# Designing a minibinder for the ARID domain of High mobility group B protein 15

The target was the ARID domain of High mobility group B protein 15 from Arabidopsis thaliana.

Target sequence: VADPRLFMTSLERLHSLLGTKFMVPIIGGRDLDLHKLFVEVTSRGGINKILNERRWKEVTATFVFPPTATNASYVLRKYYFSLLNNYEQIYF

Starting binder: NKKEIIEKIIKAREEAYLYYQNAKILIMFLNDDDDDFDEEDKEEVKRSIAKAKRAIRELKREIIELIRELLSQ

The two are predicted to dock like this:
Amino acid sequence: VADPRLFMTSLERLHSLLGTKFMVPIIGGRDLDLHKLFVEVTSRGGINKILNERRWKEVTATFVFPPTATNASYVLRKYYFSLLNNYEQIYF
Amino acid sequence: NKKEIIEKIIKAREEAYLYYQNAKILIMFLNDDDDDFDEEDKEEVKRSIAKAKRAIRELKREIIELIRELLSQ
């Protein structure tokens, strides 16, 4: 989990095992750092806790997005659920 | 000068493309209806899509005006 390469390798393997698609998303013209996103969510106790406590914008605030990403908070949350939620359930 | 006008056109096209891609992603997620989002979140997304569409329209107008300026030289 702390090693970004191990994280990405294990994440890709999980998606393969589940039969789900995996692509690194692009937001505002740049690749989304999925490892950072996972760390920022899990360091705050996981996705369910963050949403129950209404702290999602704290996670969004750790990223710098250009003005062209007009609702980065929503997009980031959608990508977390599609790409990282199962990983969190298994490895966190 | 012409070089500067061309650079402005290129930059405006790139910005419009980024807004377009952002709106496309938002529309895709809004239509996907995964359910963990209430109606206020969905309305905010619709406003964000509208904001991106307005930005694209303004950039298109800017590009046309820059092209007219370039051709007038």

Every structure and effect on binding described here came from computation, not experiment.

## Around target V75, R77 and K78

For binding to the target, swapping I to T at position 25, in the binder's first helix, was predicted to be inconsequential. The smaller, more polar threonine still rested against target V75, although binder F29 lost its contact with that valine and its backbone hydrogen bond to target Y74. The starting design remained the baseline.

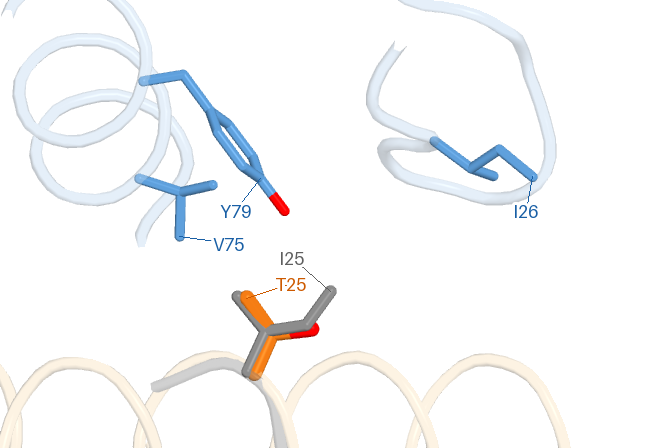
I to T at position 25, with the old side chain in gray, the new one in orange and target I26, V75 and Y79 in blue. These views use one predicted model apiece and draw its polar contacts as dashes; a bond that most other predictions lack is treated as absent in the text.

After D to E at position 41, in the second helix, modelled binding was on par with the baseline. The longer glutamate formed a salt bridge with target R77, which aspartate had only grazed. The bridge between binder D34 and target K78 disappeared, perhaps cancelling the gain.

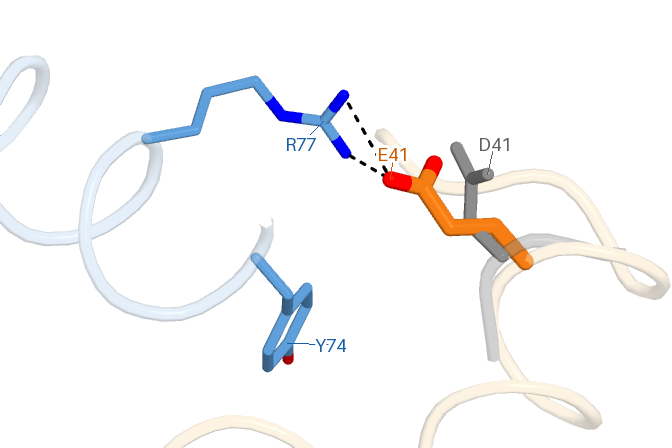
D to E at position 41, with target Y74 and R77.

Swapping D to W at position 34, in the loop between the binder's helices, was expected to leave binding as it was. Tryptophan gave up the salt bridge to target K78 and only brushed that residue and Y74, suggesting that the bridge was dispensable.

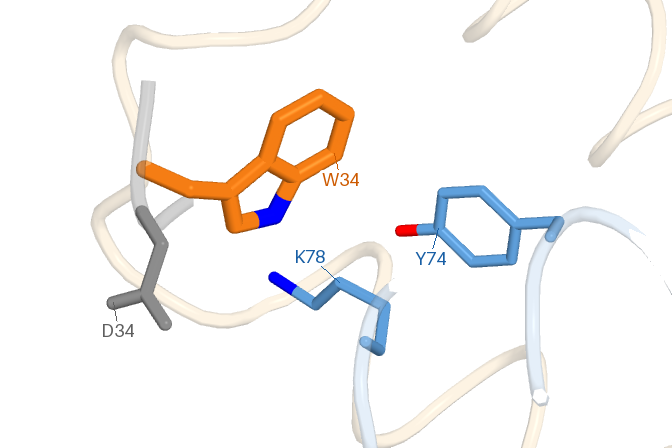
D to W at position 34, with target Y74 and K78.

In the model, D to F at loop position 36 left the binder no better or worse at binding. Aspartate had scarcely reached target R77, whereas the new ring lay against target F81. Salt bridges also shifted, with binder D35 replacing D34 as the partner of target K78.

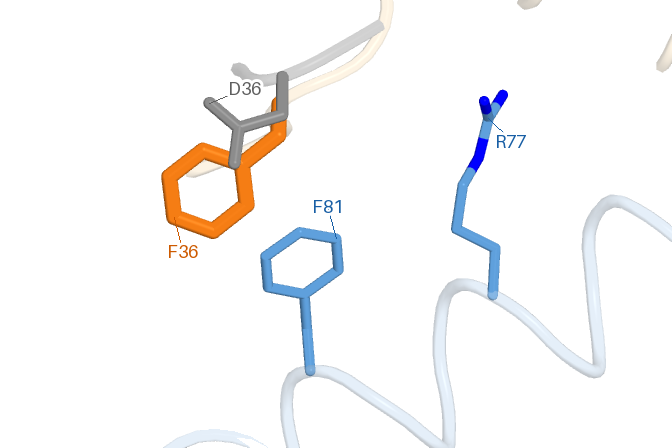
D to F at position 36, with target R77 and F81.

## The helices facing target T70, N71 and Y74

Predicted binding fell sharply after K to S at position 51, in the second helix. Lysine had lain against target T70, and the variant could not be placed reliably on the target. Serine is shorter and less favorable in a helix, and either property may have mattered.

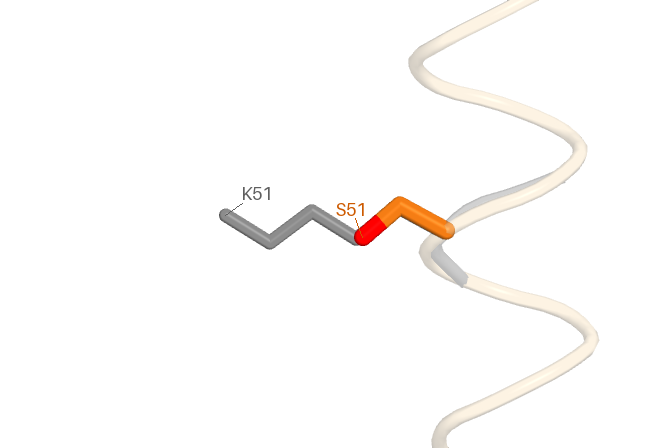
K to S at position 51, with the old binder laid onto the new pose and no target residue near enough to draw.

Next door, A to D at position 52 made no real difference to computed binding. Aspartate turned a glancing contact with target T70 into packing and a hydrogen bond. In a possible trade-off, binder Y19 came away from target P67 and T70.

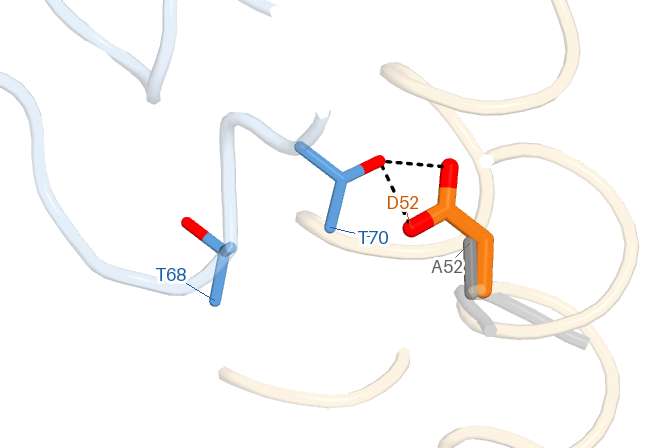
A to D at position 52, with target T68 and T70.

With V to Y at position 45, in the second helix, modelled binding was far worse than the baseline. Valine had sat against target Y74, and the variant had no dependable bound arrangement. The much larger tyrosine may not have fitted there.

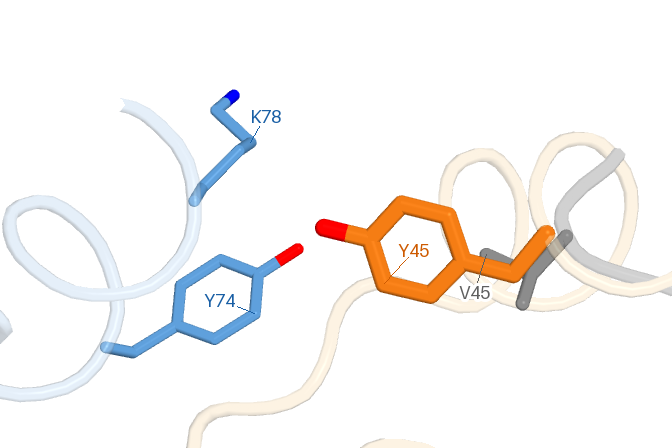
V to Y at position 45, with target Y74 and K78 and the old binder laid onto the new pose.

Swapping N to H at position 22, in the first helix, was expected to weaken binding. Asparagine had hydrogen bonded to target T70 and the backbone of target T68. Histidine packed along the same loop but bonded to the T70 backbone instead, and binder L26 lost contact with target N71. The ring may have been too bulky for this site.

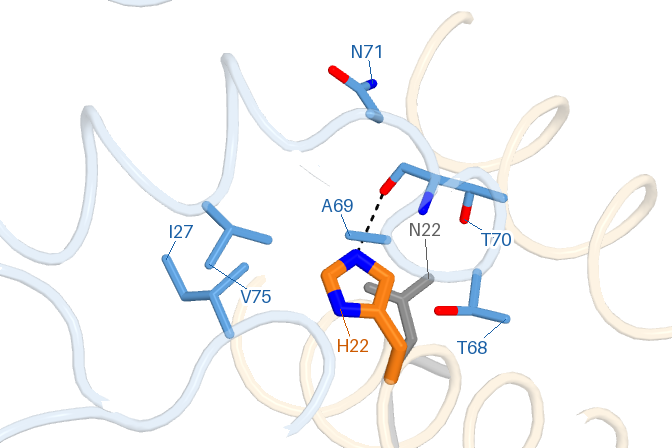
N to H at position 22, with target residues including T68, A69, T70 and N71.

In the model, L to S at position 26 left the binder far worse at binding. This first-helix leucine had spanned target N71, Y74 and V75, and no convincing complex emerged with serine. A small polar side chain probably could not replace that hydrophobic packing.

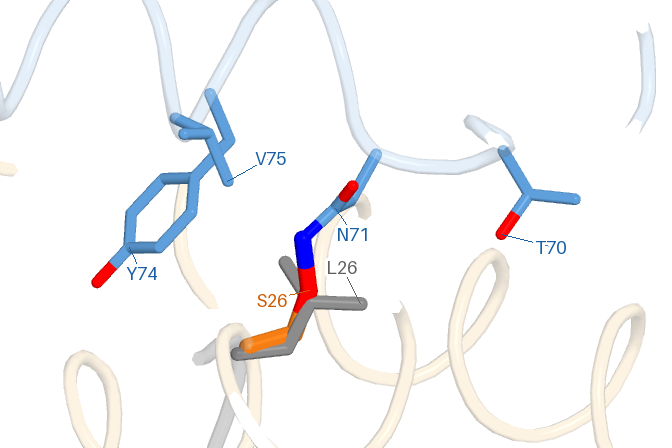
L to S at position 26, with target T70, N71, Y74 and V75.

Predicted binding was essentially unchanged after F to L at position 29, late in the first helix. Leucine lost contact with target Y79 but stayed against Y74, V75 and K78, and gained a backbone hydrogen bond to K78. An aromatic ring seemed unnecessary here.

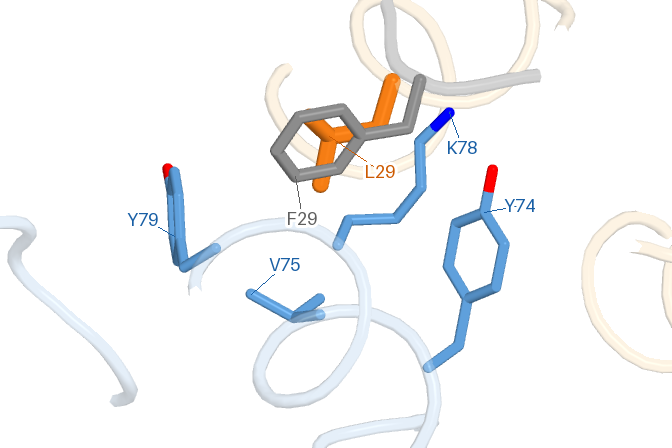
F to L at position 29, with target Y74, V75, K78 and Y79.

For computed binding, A to N at position 52 was neutral. Like aspartate, asparagine reached target T70 with packing and a hydrogen bond, while binder Y19 lost target P67 and T70. The exchange therefore did not appear to depend on charge.

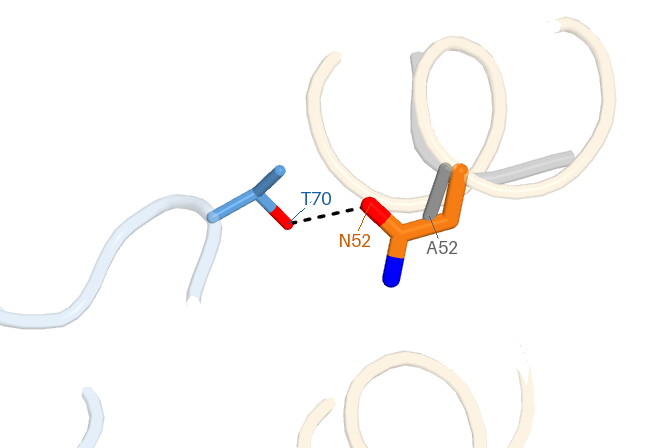
A to N at position 52, with target T70.

After E to L at position 44, in the second helix, modelled binding was worse than the baseline. Glutamate had only skimmed target N71, and the variant's placement was uncertain, so these contacts did not explain the loss. E44 did pair with target K57 in some other variants, hinting that its charge was useful.

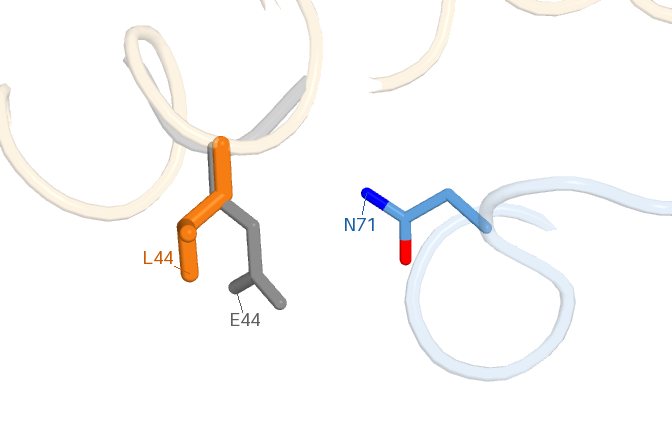
E to L at position 44, with target N71.

Swapping L to V at position 30, at the end of the first helix, was expected to have little effect on binding. A marginal contact with target Y74 became a backbone hydrogen bond, while binder F29 lost target V75 and binder D34 lost its salt bridge. The baseline was still the starting design.

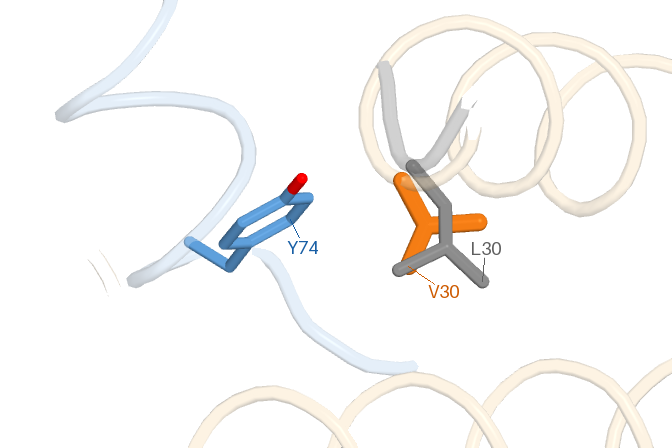
L to V at position 30, with target Y74.

In the model, N to D at position 22 left the binder better at binding, and this variant became the baseline. Aspartate stayed against target A69 but exchanged the old hydrogen bonds for one to the backbone of target G28. Binder E44 gained a salt bridge to target K57 as binder D34 lost its own to K78. A compact hydrogen bond acceptor may have suited these target loops better than asparagine or histidine.

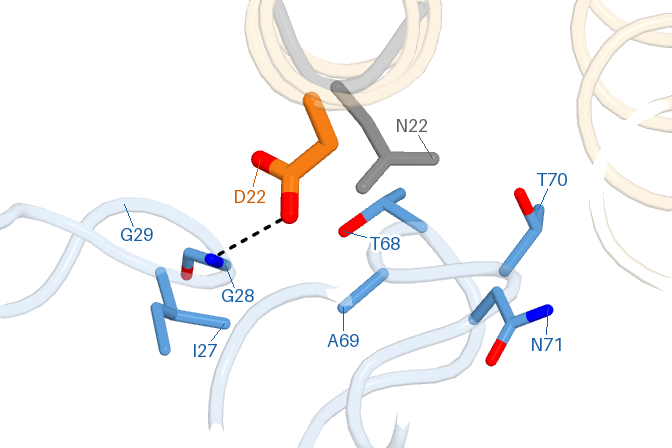
N to D at position 22, with target residues including G28, T68, A69 and T70.

## The binder's connecting loop

Predicted binding improved after D to Y at position 36, and the swap joined D22 in the baseline. Neither residue held a stable contact with the target, so direct interactions did not explain the gain. Elsewhere, binder D22 left target G28 to pack against T68 and hydrogen bond with T70, including its backbone. Binder L26 lost target V75, and binder E44 lost its salt bridge.

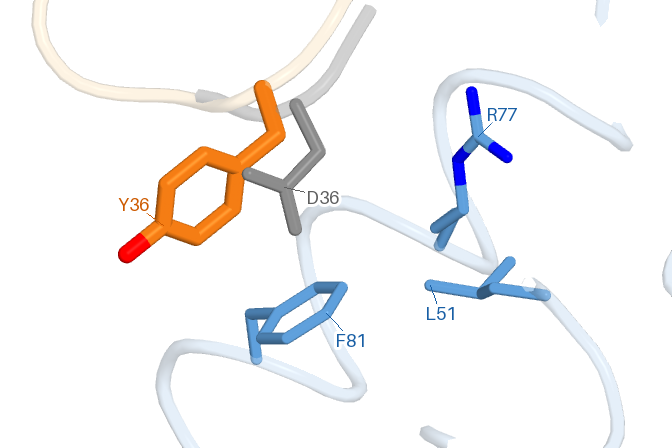
D to Y at position 36, with target L51, R77 and F81.

Swapping F to V at position 37 was computed to be inconsequential for binding and was not kept. Phenylalanine had leaned on target Y74, R77 and K78, whereas valine made no lasting contact. New packing may have compensated, with binder I25, L26 and D33 meeting target Y79, V75 and K78, respectively.

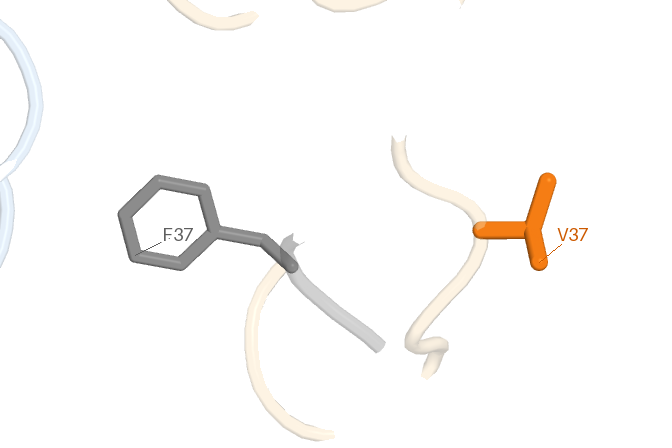
F to V at position 37, with the old binder laid onto the new pose and no target residue near enough to draw.

## From target T70 to the helix bearing R77 and K78

With A to D at position 52, now on the updated baseline, modelled binding was probably worse, and the swap was dropped. Aspartate again bonded to target T70, which alanine hardly reached, but binder D22 lost its packing there and binder Y19 lost target P67. Two carboxylates near the same threonine may have competed or repelled each other.

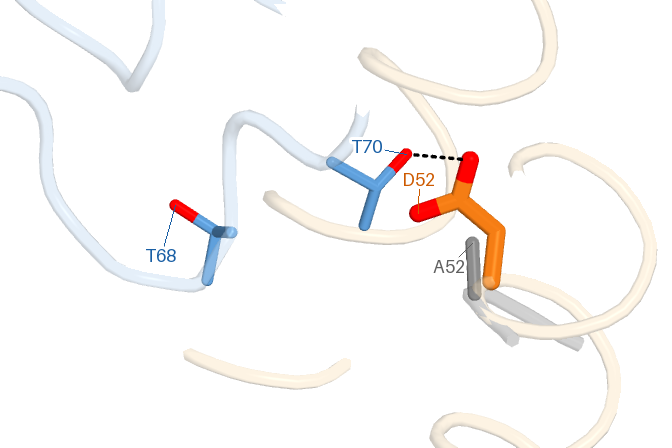
A to D at position 52, with target T68 and T70.

Swapping F to M at position 29 was expected to improve binding, and it entered the baseline. Methionine kept the packing against target Y74, V75, K78 and Y79 and the backbone hydrogen bonds, while binder D32 gained a backbone hydrogen bond to target K78. Its long, flexible chain may have fitted more easily than the ring while still reaching Y79, which leucine had missed on the earlier baseline.

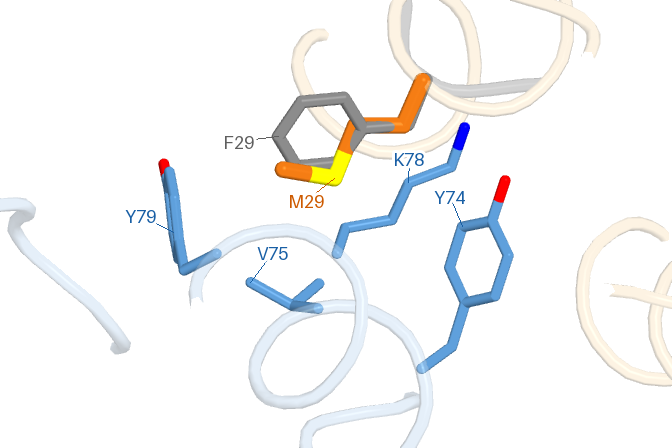
F to M at position 29, with target Y74, V75, K78 and Y79.

In the model, F to T at position 37 made the binder better at binding, and this swap was also kept. Threonine replaced the ring's packing with a hydrogen bond to target R77, and binder Y36 settled against target R77 and K78. The similarly sized valine had brought no gain, which pointed to the hydroxyl, although valine was tried before M29 was present.

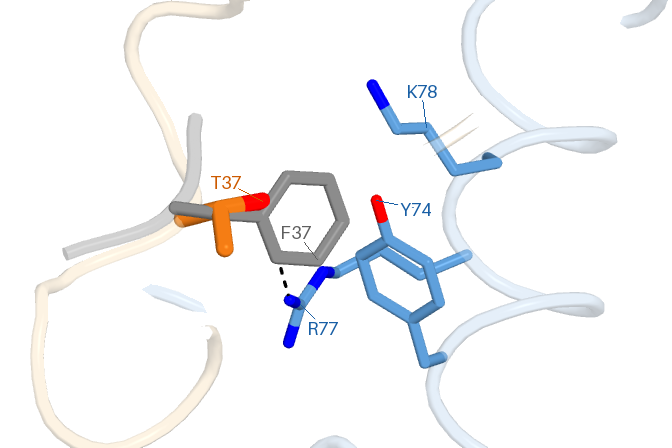
F to T at position 37, with target Y74, R77 and K78.

## The whole interface

The best design combined N to D at position 22, F to M at position 29, D to Y at position 36 and F to T at position 37. It was predicted to bind far better than the starting design, and its interface was modelled with confidence.

Final binder: NKKEIIEKIIKAREEAYLYYQDAKILIMMLNDDDDYTDEEDKEEVKRSIAKAKRAIRELKREIIELIRELLSQ

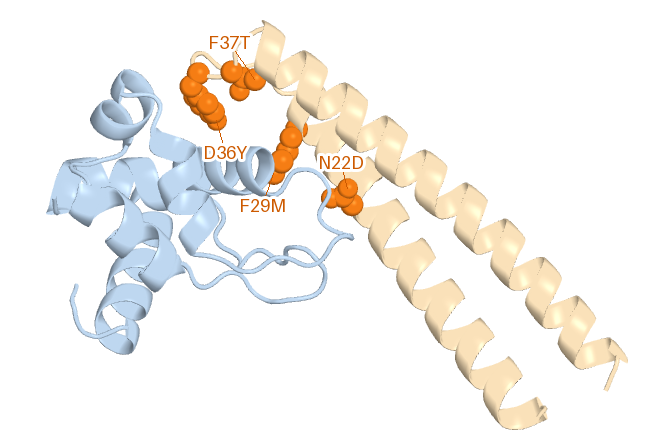
The final complex, with the target in pale blue, the binder in pale orange and side chains that differ from the start as orange spheres.

At the target loop from P67 to N71, the predictions favored compact hydrogen bonding residues, binder D22 and S48, alongside packing from binder L18 and Y19. Around target Y74, they favored hydrophobic side chains of suitable size: leucine at binder position 26, methionine at 29 and valine at 45. Near target R77, K78 and F81, they favored tyrosine at binder position 36 beside a small, polar threonine at 37. Binder D34, D41 and E44 ended up paired with target K78, R77 and K57, respectively, though a new salt bridge did not guarantee a predicted gain.

The predictions argued against serine at binder positions 26 and 51, bulky rings at 22 and 45, leucine at 44, and probably aspartate at 52 once D22 was present.